Antibody Fv designs against an XRE family transcriptional regulator

The target is an XRE family transcriptional regulator, or possibly one domain of it. The binder is an antibody Fv, with its heavy chain (HC) and light chain (LC) each numbered sequentially.

Target sequence: MSIKAKTKGFIKIKGINLTSYATLKGTSKSNLHQKIIKDKIYLKDLVELCSEYNCRVSIIDNRTDKELVSYNEYDINPAMDPADKEQQ

Starting Fv: VH: EVQLVESGAEVKKPGASVKVSCKASGYTFTYVNIHWVRQAPGQRLEWMGWIKPRTGSTKYSQKFQDRVTITRDTSASTAYMELSSLRSEDTAIYYCARERARGRRPTGGSNNGALLYWGQGTLVTVSS VL: QSALTQPASVSGSPGQSITISCTGTSSDIVNGNGLSWFQQHPGKAPKLMLYDVSKRPSGVSSRFSGSKSGNTASLTISGLQAEDEADYYCSSYTITNKLVFGGGTKLTVL

In silico complex, binder last:
Amino acid sequence: MSIKAKTKGFIKIKGINLTSYATLKGTSKSNLHQKIIKDKIYLKDLVELCSEYNCRVSIIDNRTDKELVSYNEYDINPAMDPADKEQQ
Amino acid sequence: EVQLVESGAEVKKPGASVKVSCKASGYTFTYVNIHWVRQAPGQRLEWMGWIKPRTGSTKYSQKFQDRVTITRDTSASTAYMELSSLRSEDTAIYYCARERARGRRPTGGSNNGALLYWGQGTLVTVSS
Amino acid sequence: QSALTQPASVSGSPGQSITISCTGTSSDIVNGNGLSWFQQHPGKAPKLMLYDVSKRPSGVSSRFSGSKSGNTASLTISGLQAEDEADYYCSSYTITNKLVFGGGTKLTVL
Repeated sequence: MSIKAKTKGFIKIKGINLTSYATLKGTSKSNLHQKIIKDKIYLKDLVELCSEYNCRVSIIDNRTDKELVSYNEYDINPAMDPADKEQQ
Repeated sequence: EVQLVESGAEVKKPGASVKVSCKASGYTFTYVNIHWVRQAPGQRLEWMGWIKPRTGSTKYSQKFQDRVTITRDTSASTAYMELSSLRSEDTAIYYCARERARGRRPTGGSNNGALLYWGQGTLVTVSS
Repeated sequence: QSALTQPASVSGSPGQSITISCTGTSSDIVNGNGLSWFQQHPGKAPKLMLYDVSKRPSGVSSRFSGSKSGNTASLTISGLQAEDEADYYCSSYTITNKLVFGGGTKLTVL
């Protein structure tokens, strides 16, 4: 299973409208599709896509199944400052 | 202190529309999703939809998608829910609610649907 | 459409433990960690008691705990107190980015 096939799978599972997302990104559906099929979806792009559809990108330790770190839109836009620190 | 303050109670006739506002304070408005949830007298909570204030993206309940519009004004830190073609069964308290903020923690659980802060509720009464 | 089923009512005596169940009609509605519990007293907005199945927000008593097994999530209240008498709702955040509430459970403290 290729990276592009898994990216397309995620888009299908979440029912993502590529035209709508491309508009949000200021690009065309065609340009966005080309990025996917040419494996030009980098970590930043994936984090942005996931965040828009209320997902996150996580690194999981295979030994413990524990999430070691996750990435969200705050990691891409350092100037974004959360309004508060919500308690666990 | 995070607060969500909703607009006042409304009395409407069948066929009219209502637009409830939800003014947020105590946090950066664009960072956290806001949901709209209603509760008819003596009934269960019903989810209506959410908005991502940073982008304006929305998701609606299938039940309400033909009649509900959720919007926001980022300069006013305010979300809106408009329900059209009102019927008597739309008589309910309408809540806005904000998800738990995740921030920049190294790890985190799901904040999706974790509605930590709630407005006081807006009673909308639909009567002929 | 997917639904969450809760018992209509449960009761217990002060000091006892009680459990409220929340069962999904399909495996994907309780699947994952997008499950929350809310407490609602009459005339008040709901209060988030648990999120992510078992995590407590700040200010929520450790008497409230949560778990999940298969299609069923559970809220357990230990050391039951009179102020715990309220309606309790589960909710699940679905794969299609929608939120679903259970029908609610009225807890009576006898």

The site spans helices, strands and loops. Initially, HC CDR-H2 faces target Glu52, while both chains hydrogen-bond to target Asn54. CDR-H3 follows the target from Glu67 to Asn72 and reaches its acidic tail, CDR-H1 rests on Tyr74, and LC CDR-L3 meets Ile13 and Lys14.

Every structure and outcome here is computed, with nothing measured in a laboratory. Each design mutates the incumbent, the best sequence so far, and is compared with it. Binder residues carry HC or LC; unprefixed residues belong to the target.

Design 1. HC Y27F and P106I leave predicted affinity about the same. In CDR-H3, HC Ile106 keeps proline's backbone hydrogen bond to Ser70 and adds packing against Val69, to no evident benefit. HC Phe27 gives up only a marginal contact with Ala83. The starting Fv remains the incumbent.

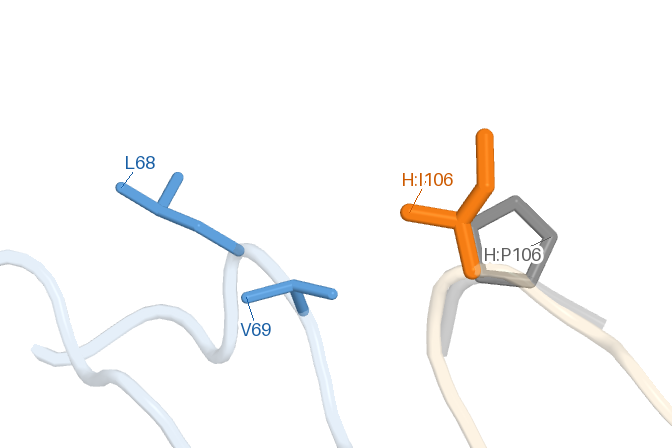
HC P106I near target Leu68 and Val69, with the old side chain gray, the new one orange and target residues blue. Each close-up shows one of several predicted models, with close polar atoms joined by dashes; a bond that most other predictions lack is treated as absent in the text.

Design 2. With HC R98N and L116Y, predicted binding is far weaker. Both CDR-H3 positions originally meet Glu86, arginine through a salt bridge and leucine through packing. The variant cannot be placed reliably, so lost charge pairing and added bulk are only possible explanations. Both mutations are dropped.

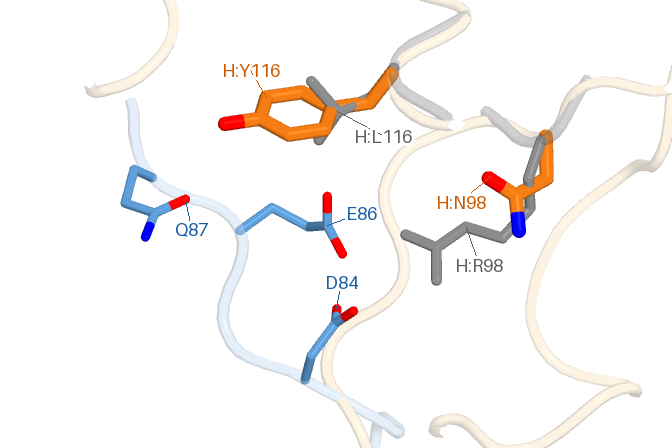
HC L116Y and R98N overlaid on the earlier pose, beside target Asp84, Glu86 and Gln87.

Design 3. HC S57H and R102P raise predicted affinity. In CDR-H2, HC His57 keeps serine's hydrogen bond to Glu52, also bonds to that residue's backbone, and packs against Leu24, Glu52 and Tyr53. A polar ring plausibly suits this mixed surface. HC Pro102 rests on Tyr74, where arginine made only glancing contacts nearby. Although CDR-H3 loses contacts with Leu68 and Arg56, the pair becomes the incumbent.

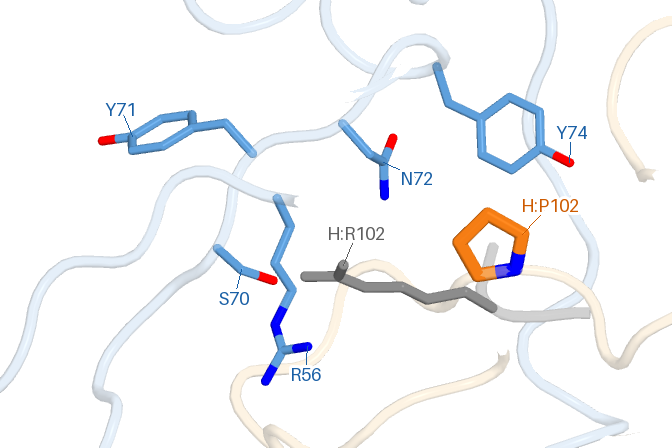
HC R102P with target Arg56, Ser70, Tyr71, Asn72 and Tyr74.

Design 4. The combination of HC V32P, HC P106L and LC N97D is expected to be a stronger binder. LC Asp97 turns a hydrogen bond with Lys14 into a salt bridge and trades the Tyr53 backbone for Asn54, a sensible fit for a carboxylate. HC Leu106 keeps Val69, releases Leu68 and restores the Ser70 backbone bond. HC Pro32, like valine, only grazes Tyr74. HC Arg98 also gains a salt bridge to Asp84. Credit cannot be divided, and all three carry forward.

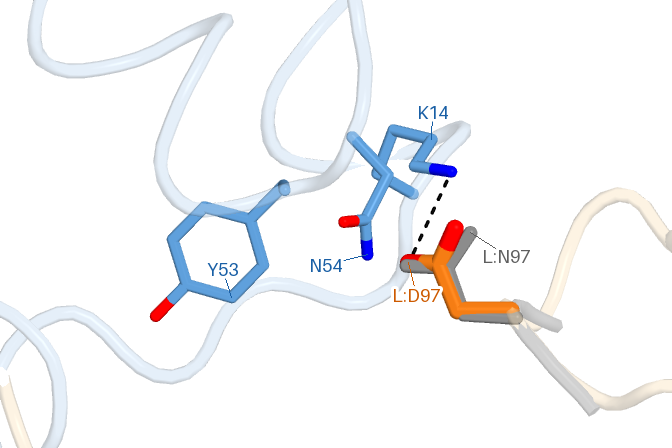
LC N97D with target Lys14, Tyr53 and Asn54.

Design 5. For HC Y31W, HC R105L and LC D97T, predicted affinity decreases. HC Trp31 extends tyrosine's packing on Glu73 and Tyr74 to Asn77 and Met80, but HC Leu105 loses arginine's contact with Gln88. LC Thr97 forfeits the Lys14 salt bridge, and both it and LC Tyr93 stop hydrogen-bonding to Asn54. These polar losses may outweigh the larger ring. The incumbent stays.

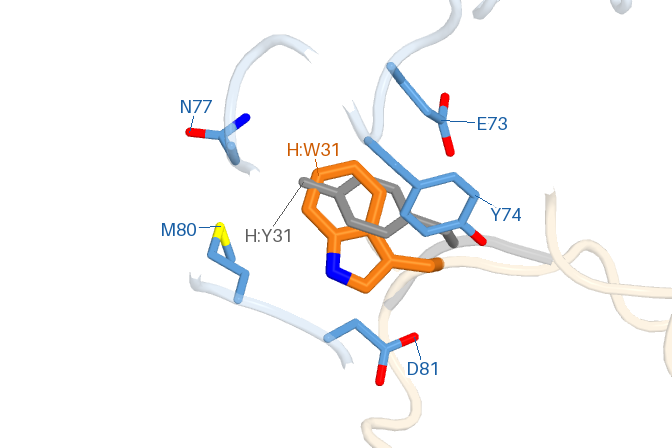
HC Y31W with target Glu73, Tyr74, Asn77, Met80 and Asp81.

Design 6. HC K52S, H57W and T107Y make predicted binding much weaker. In the incumbent, HC Lys52 bonds to Asn54 and the Ser51 backbone, HC His57 to Glu52, and HC Thr107 lies along Glu67 to Val69. No dependable pose emerges for the variant. Serine may be too short or the aromatics too large, and none is kept.

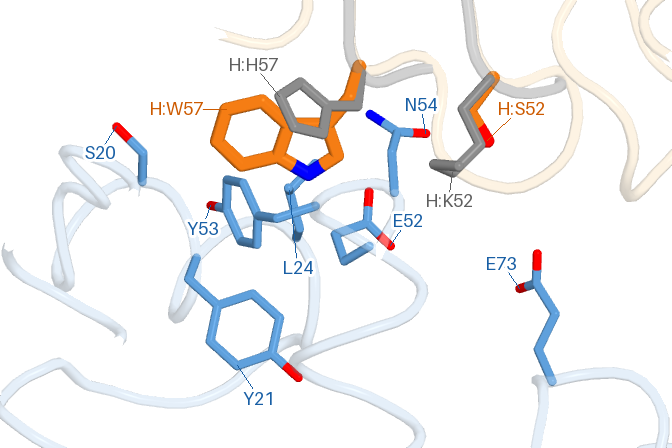
HC H57W and K52S overlaid on the earlier pose, among target Ser20, Tyr21, Leu24, Glu52, Tyr53, Asn54 and Glu73.

Design 7. An Fv carrying HC Y117F and LC D97L is expected to be a weaker binder. HC Phe117 packs on Asp84, which tyrosine only brushed. LC Leu97 lies against Tyr53 and Asn54 but cannot pair with Lys14. It loses its Asn54 hydrogen bond, as do HC Asn33 and Lys52, though the latter gains a Glu73 salt bridge. Hydrophobic contact seems a poor substitute for this network. The incumbent is unchanged.

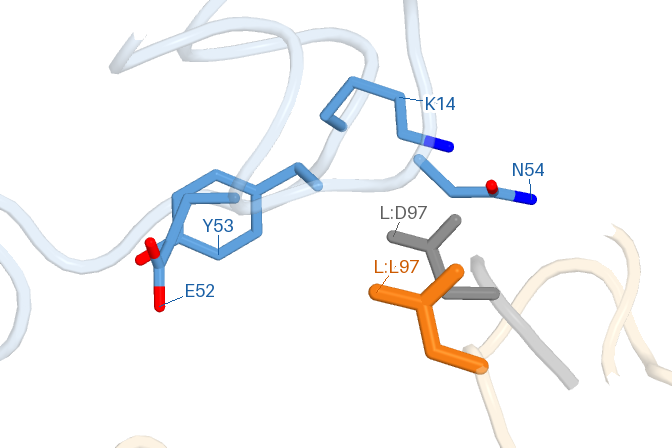
LC D97L with target Lys14, Glu52, Tyr53 and Asn54.

Design 8. Predicted affinity decreases with HC P32V, L106T and G108L. HC Thr106 loses Val69 packing, and both it and HC Leu108 lose backbone bonds to Ser70, suggesting that CDR-H3 no longer lies snugly along the strand. Restored HC Val32 grazes Tyr74 as proline does, while the HC Arg98 salt bridge to Asp84 disappears. All three are discarded.

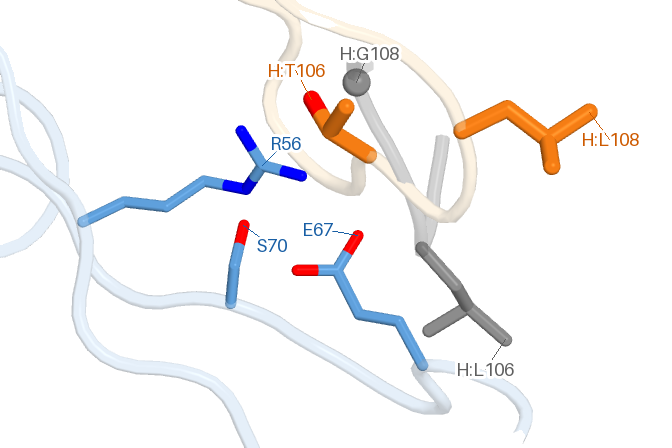
HC L106T and G108L near target Arg56, Glu67 and Ser70, with the old binder overlaid on the new pose.

Design 9. HC R104K alone leaves predicted binding essentially unchanged. Arginine packs on Ala83, whereas lysine only skims Asp81 and Ala83. That packing apparently matters little, at least when the positive charge is preserved near the acidic tail. The incumbent keeps arginine.

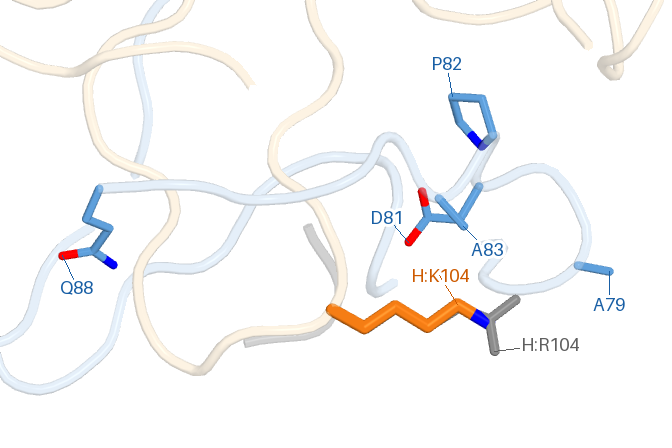
HC R104K with target Ala79, Asp81, Pro82, Ala83 and Gln88.

Design 10. HC T107R, HC Y117A and LC S58D yield similar predicted affinity. HC Arg107 retains Glu67 and Leu68 packing but loses Val69, and forms no salt bridge. HC Ala117 sheds faint tail contacts, while LC Asp58 in CDR-L2 now touches Lys85. The changes may be minor or may cancel, and none carries forward.

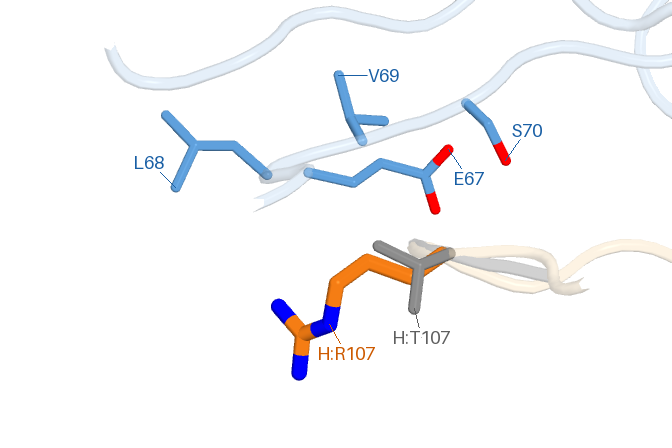
HC T107R with target Glu67, Leu68, Val69 and Ser70.

Design 11. With HC R54K alone, predicted affinity increases. The CDR-H2 arginine forms salt bridges with Glu52 and Glu73 but also sits close to positively charged Lys25. Lysine makes no lasting target contact. Relief of that repulsion may outweigh the lost bridges, though the contacts do not settle the cause. This becomes the incumbent.

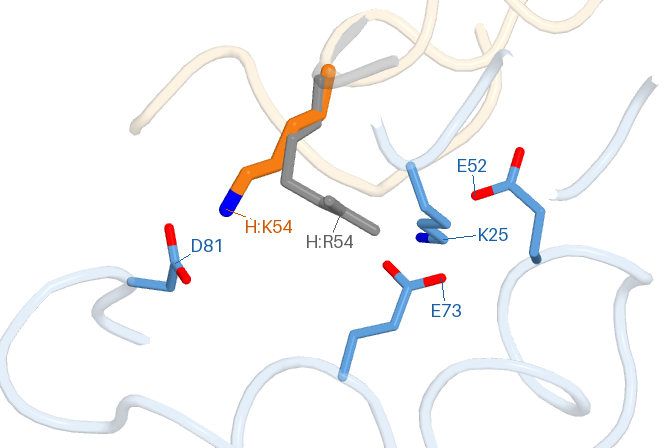
HC R54K with target Lys25, Glu52, Glu73 and Asp81.

Design 12. HC R105K and L116N make predicted binding stronger. HC Lys105 packs on Gln88, which arginine no longer holds in the incumbent. Neither leucine nor asparagine at HC 116 engages the target. HC Tyr27, Pro32 and Ala101 all gain packing on Ala83, so the tail may be better seated, although LC Tyr93 loses its Asn54 hydrogen bond. Both mutations are retained.

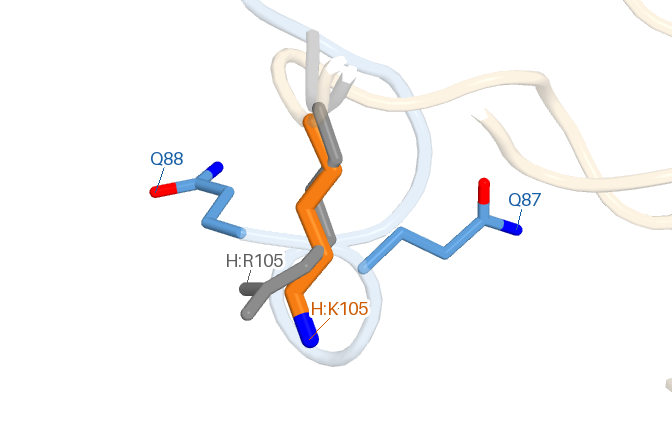
HC R105K with target Gln87 and Gln88.

Design 13. The pairing of HC T28V and LC D97Y is expected to be a much weaker binder. HC Val28 firms up a faint contact with Met80. LC Tyr97 still touches Asn54 but loses both that hydrogen bond and the Lys14 salt bridge. The pose shifts, and CDR-H1 releases Ala83. Losing aspartate is again a likely cause, though not isolated. The incumbent stands.

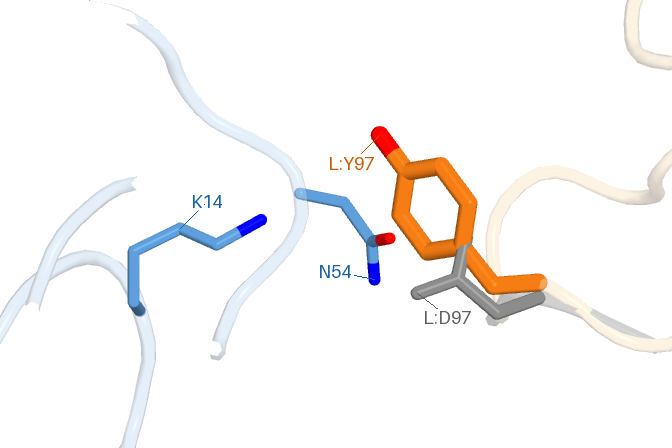
LC D97Y near target Lys14 and Asn54, with the old binder overlaid on the new pose.

Design 14. HC P32W by itself lowers predicted affinity sharply. Tryptophan packs on Ala83 as proline does, but its CDR-H1 neighbors suffer: HC Tyr27 loses Ala83, HC Thr30 loses Met80 and HC Tyr31 loses Glu73. New backbone bonds to Tyr74 and Arg56 do not compensate. The large ring probably disturbs a loop that accommodates valine or proline, so proline stays.

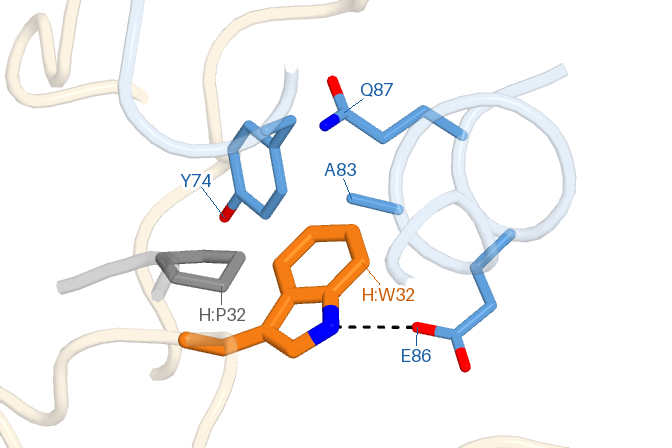
HC P32W with target Tyr74, Ala83, Glu86 and Gln87.

Design 15. Predicted binding holds level with HC G109A and LC I95M. HC Ala109 gains a backbone bond to Arg56, and HC Gly108 gains bonds to Glu67 and Ser70. LC Met95, however, loosens isoleucine's packing on Ile13 and loses its backbone bond to Lys14. Gains and losses may balance, and neither mutation is adopted.

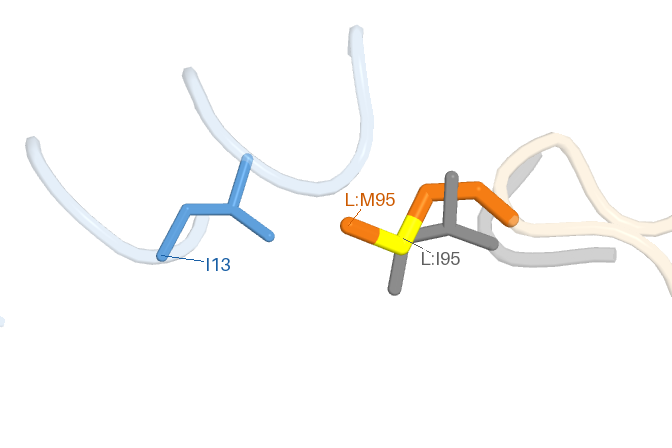
LC I95M with target Ile13.

Design 16. With HC G103N and N112R, predicted affinity decreases greatly. HC Asn103 loses glycine's backbone bond to Asn72, perhaps because the loop needs glycine's flexibility. HC Arg112 packs on Asn54 without asparagine's bond to its backbone. HC Asn33 also loses its Asn54 bond, and HC His57 its bond to the Glu52 backbone. Either mutation could be responsible, and both are dropped.

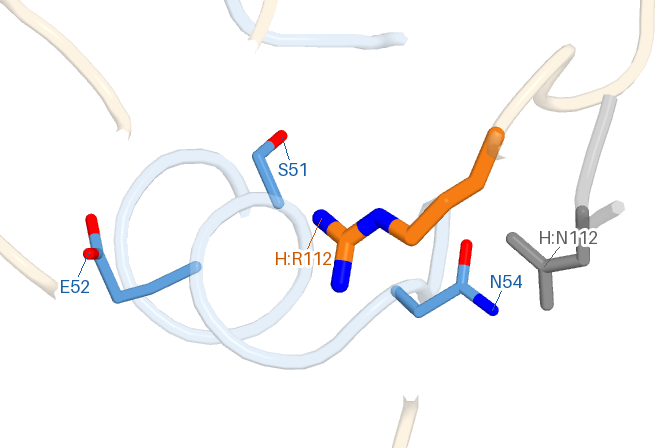
HC N112R with target Ser51, Glu52 and Asn54.

Design 12 is the best overall, with a confidently modelled interface and far stronger predicted binding than the start. It carries HC V32P, R54K, S57H, R102P, R105K, P106L and L116N, plus LC N97D.

Final Fv: VH: EVQLVESGAEVKKPGASVKVSCKASGYTFTYPNIHWVRQAPGQRLEWMGWIKPKTGHTKYSQKFQDRVTITRDTSASTAYMELSSLRSEDTAIYYCARERAPGRKLTGGSNNGALNYWGQGTLVTVSS VL: QSALTQPASVSGSPGQSITISCTGTSSDIVNGNGLSWFQQHPGKAPKLMLYDVSKRPSGVSSRFSGSKSGNTASLTISGLQAEDEADYYCSSYTITDKLVFGGGTKLTVL

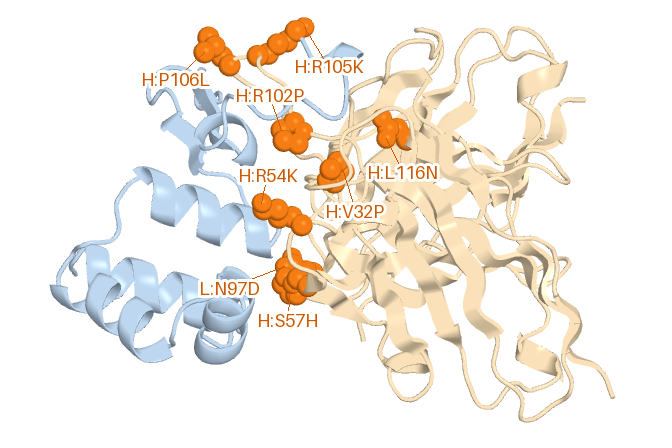
The final complex, with the target pale blue, the binder pale orange and side chains that differ from the start as orange spheres.

The predictions favor polar partners around Lys14, Glu52 and Asn54: aspartate at LC 97, histidine at HC 57, lysine at HC 52, and asparagines at HC 33 and 112. Along Glu67 to Tyr74, they favor a CDR-H3 that makes backbone hydrogen bonds, with glycine at HC 103, proline at HC 102 and a nonpolar residue at HC 106. Toward the tail, they favor HC Arg98 opposite an acidic residue and a compact HC 32 that lets CDR-H1 pack on Met80 and Ala83.

The clearest things to avoid, each tested alone, are tryptophan at HC 32 and arginine rather than lysine at HC 54, beside Lys25. The predictions also disfavor replacing LC Asp97 with an uncharged residue or trading the Asn54 hydrogen bonds for packing, although that evidence, like most here, comes from mutations made in combination.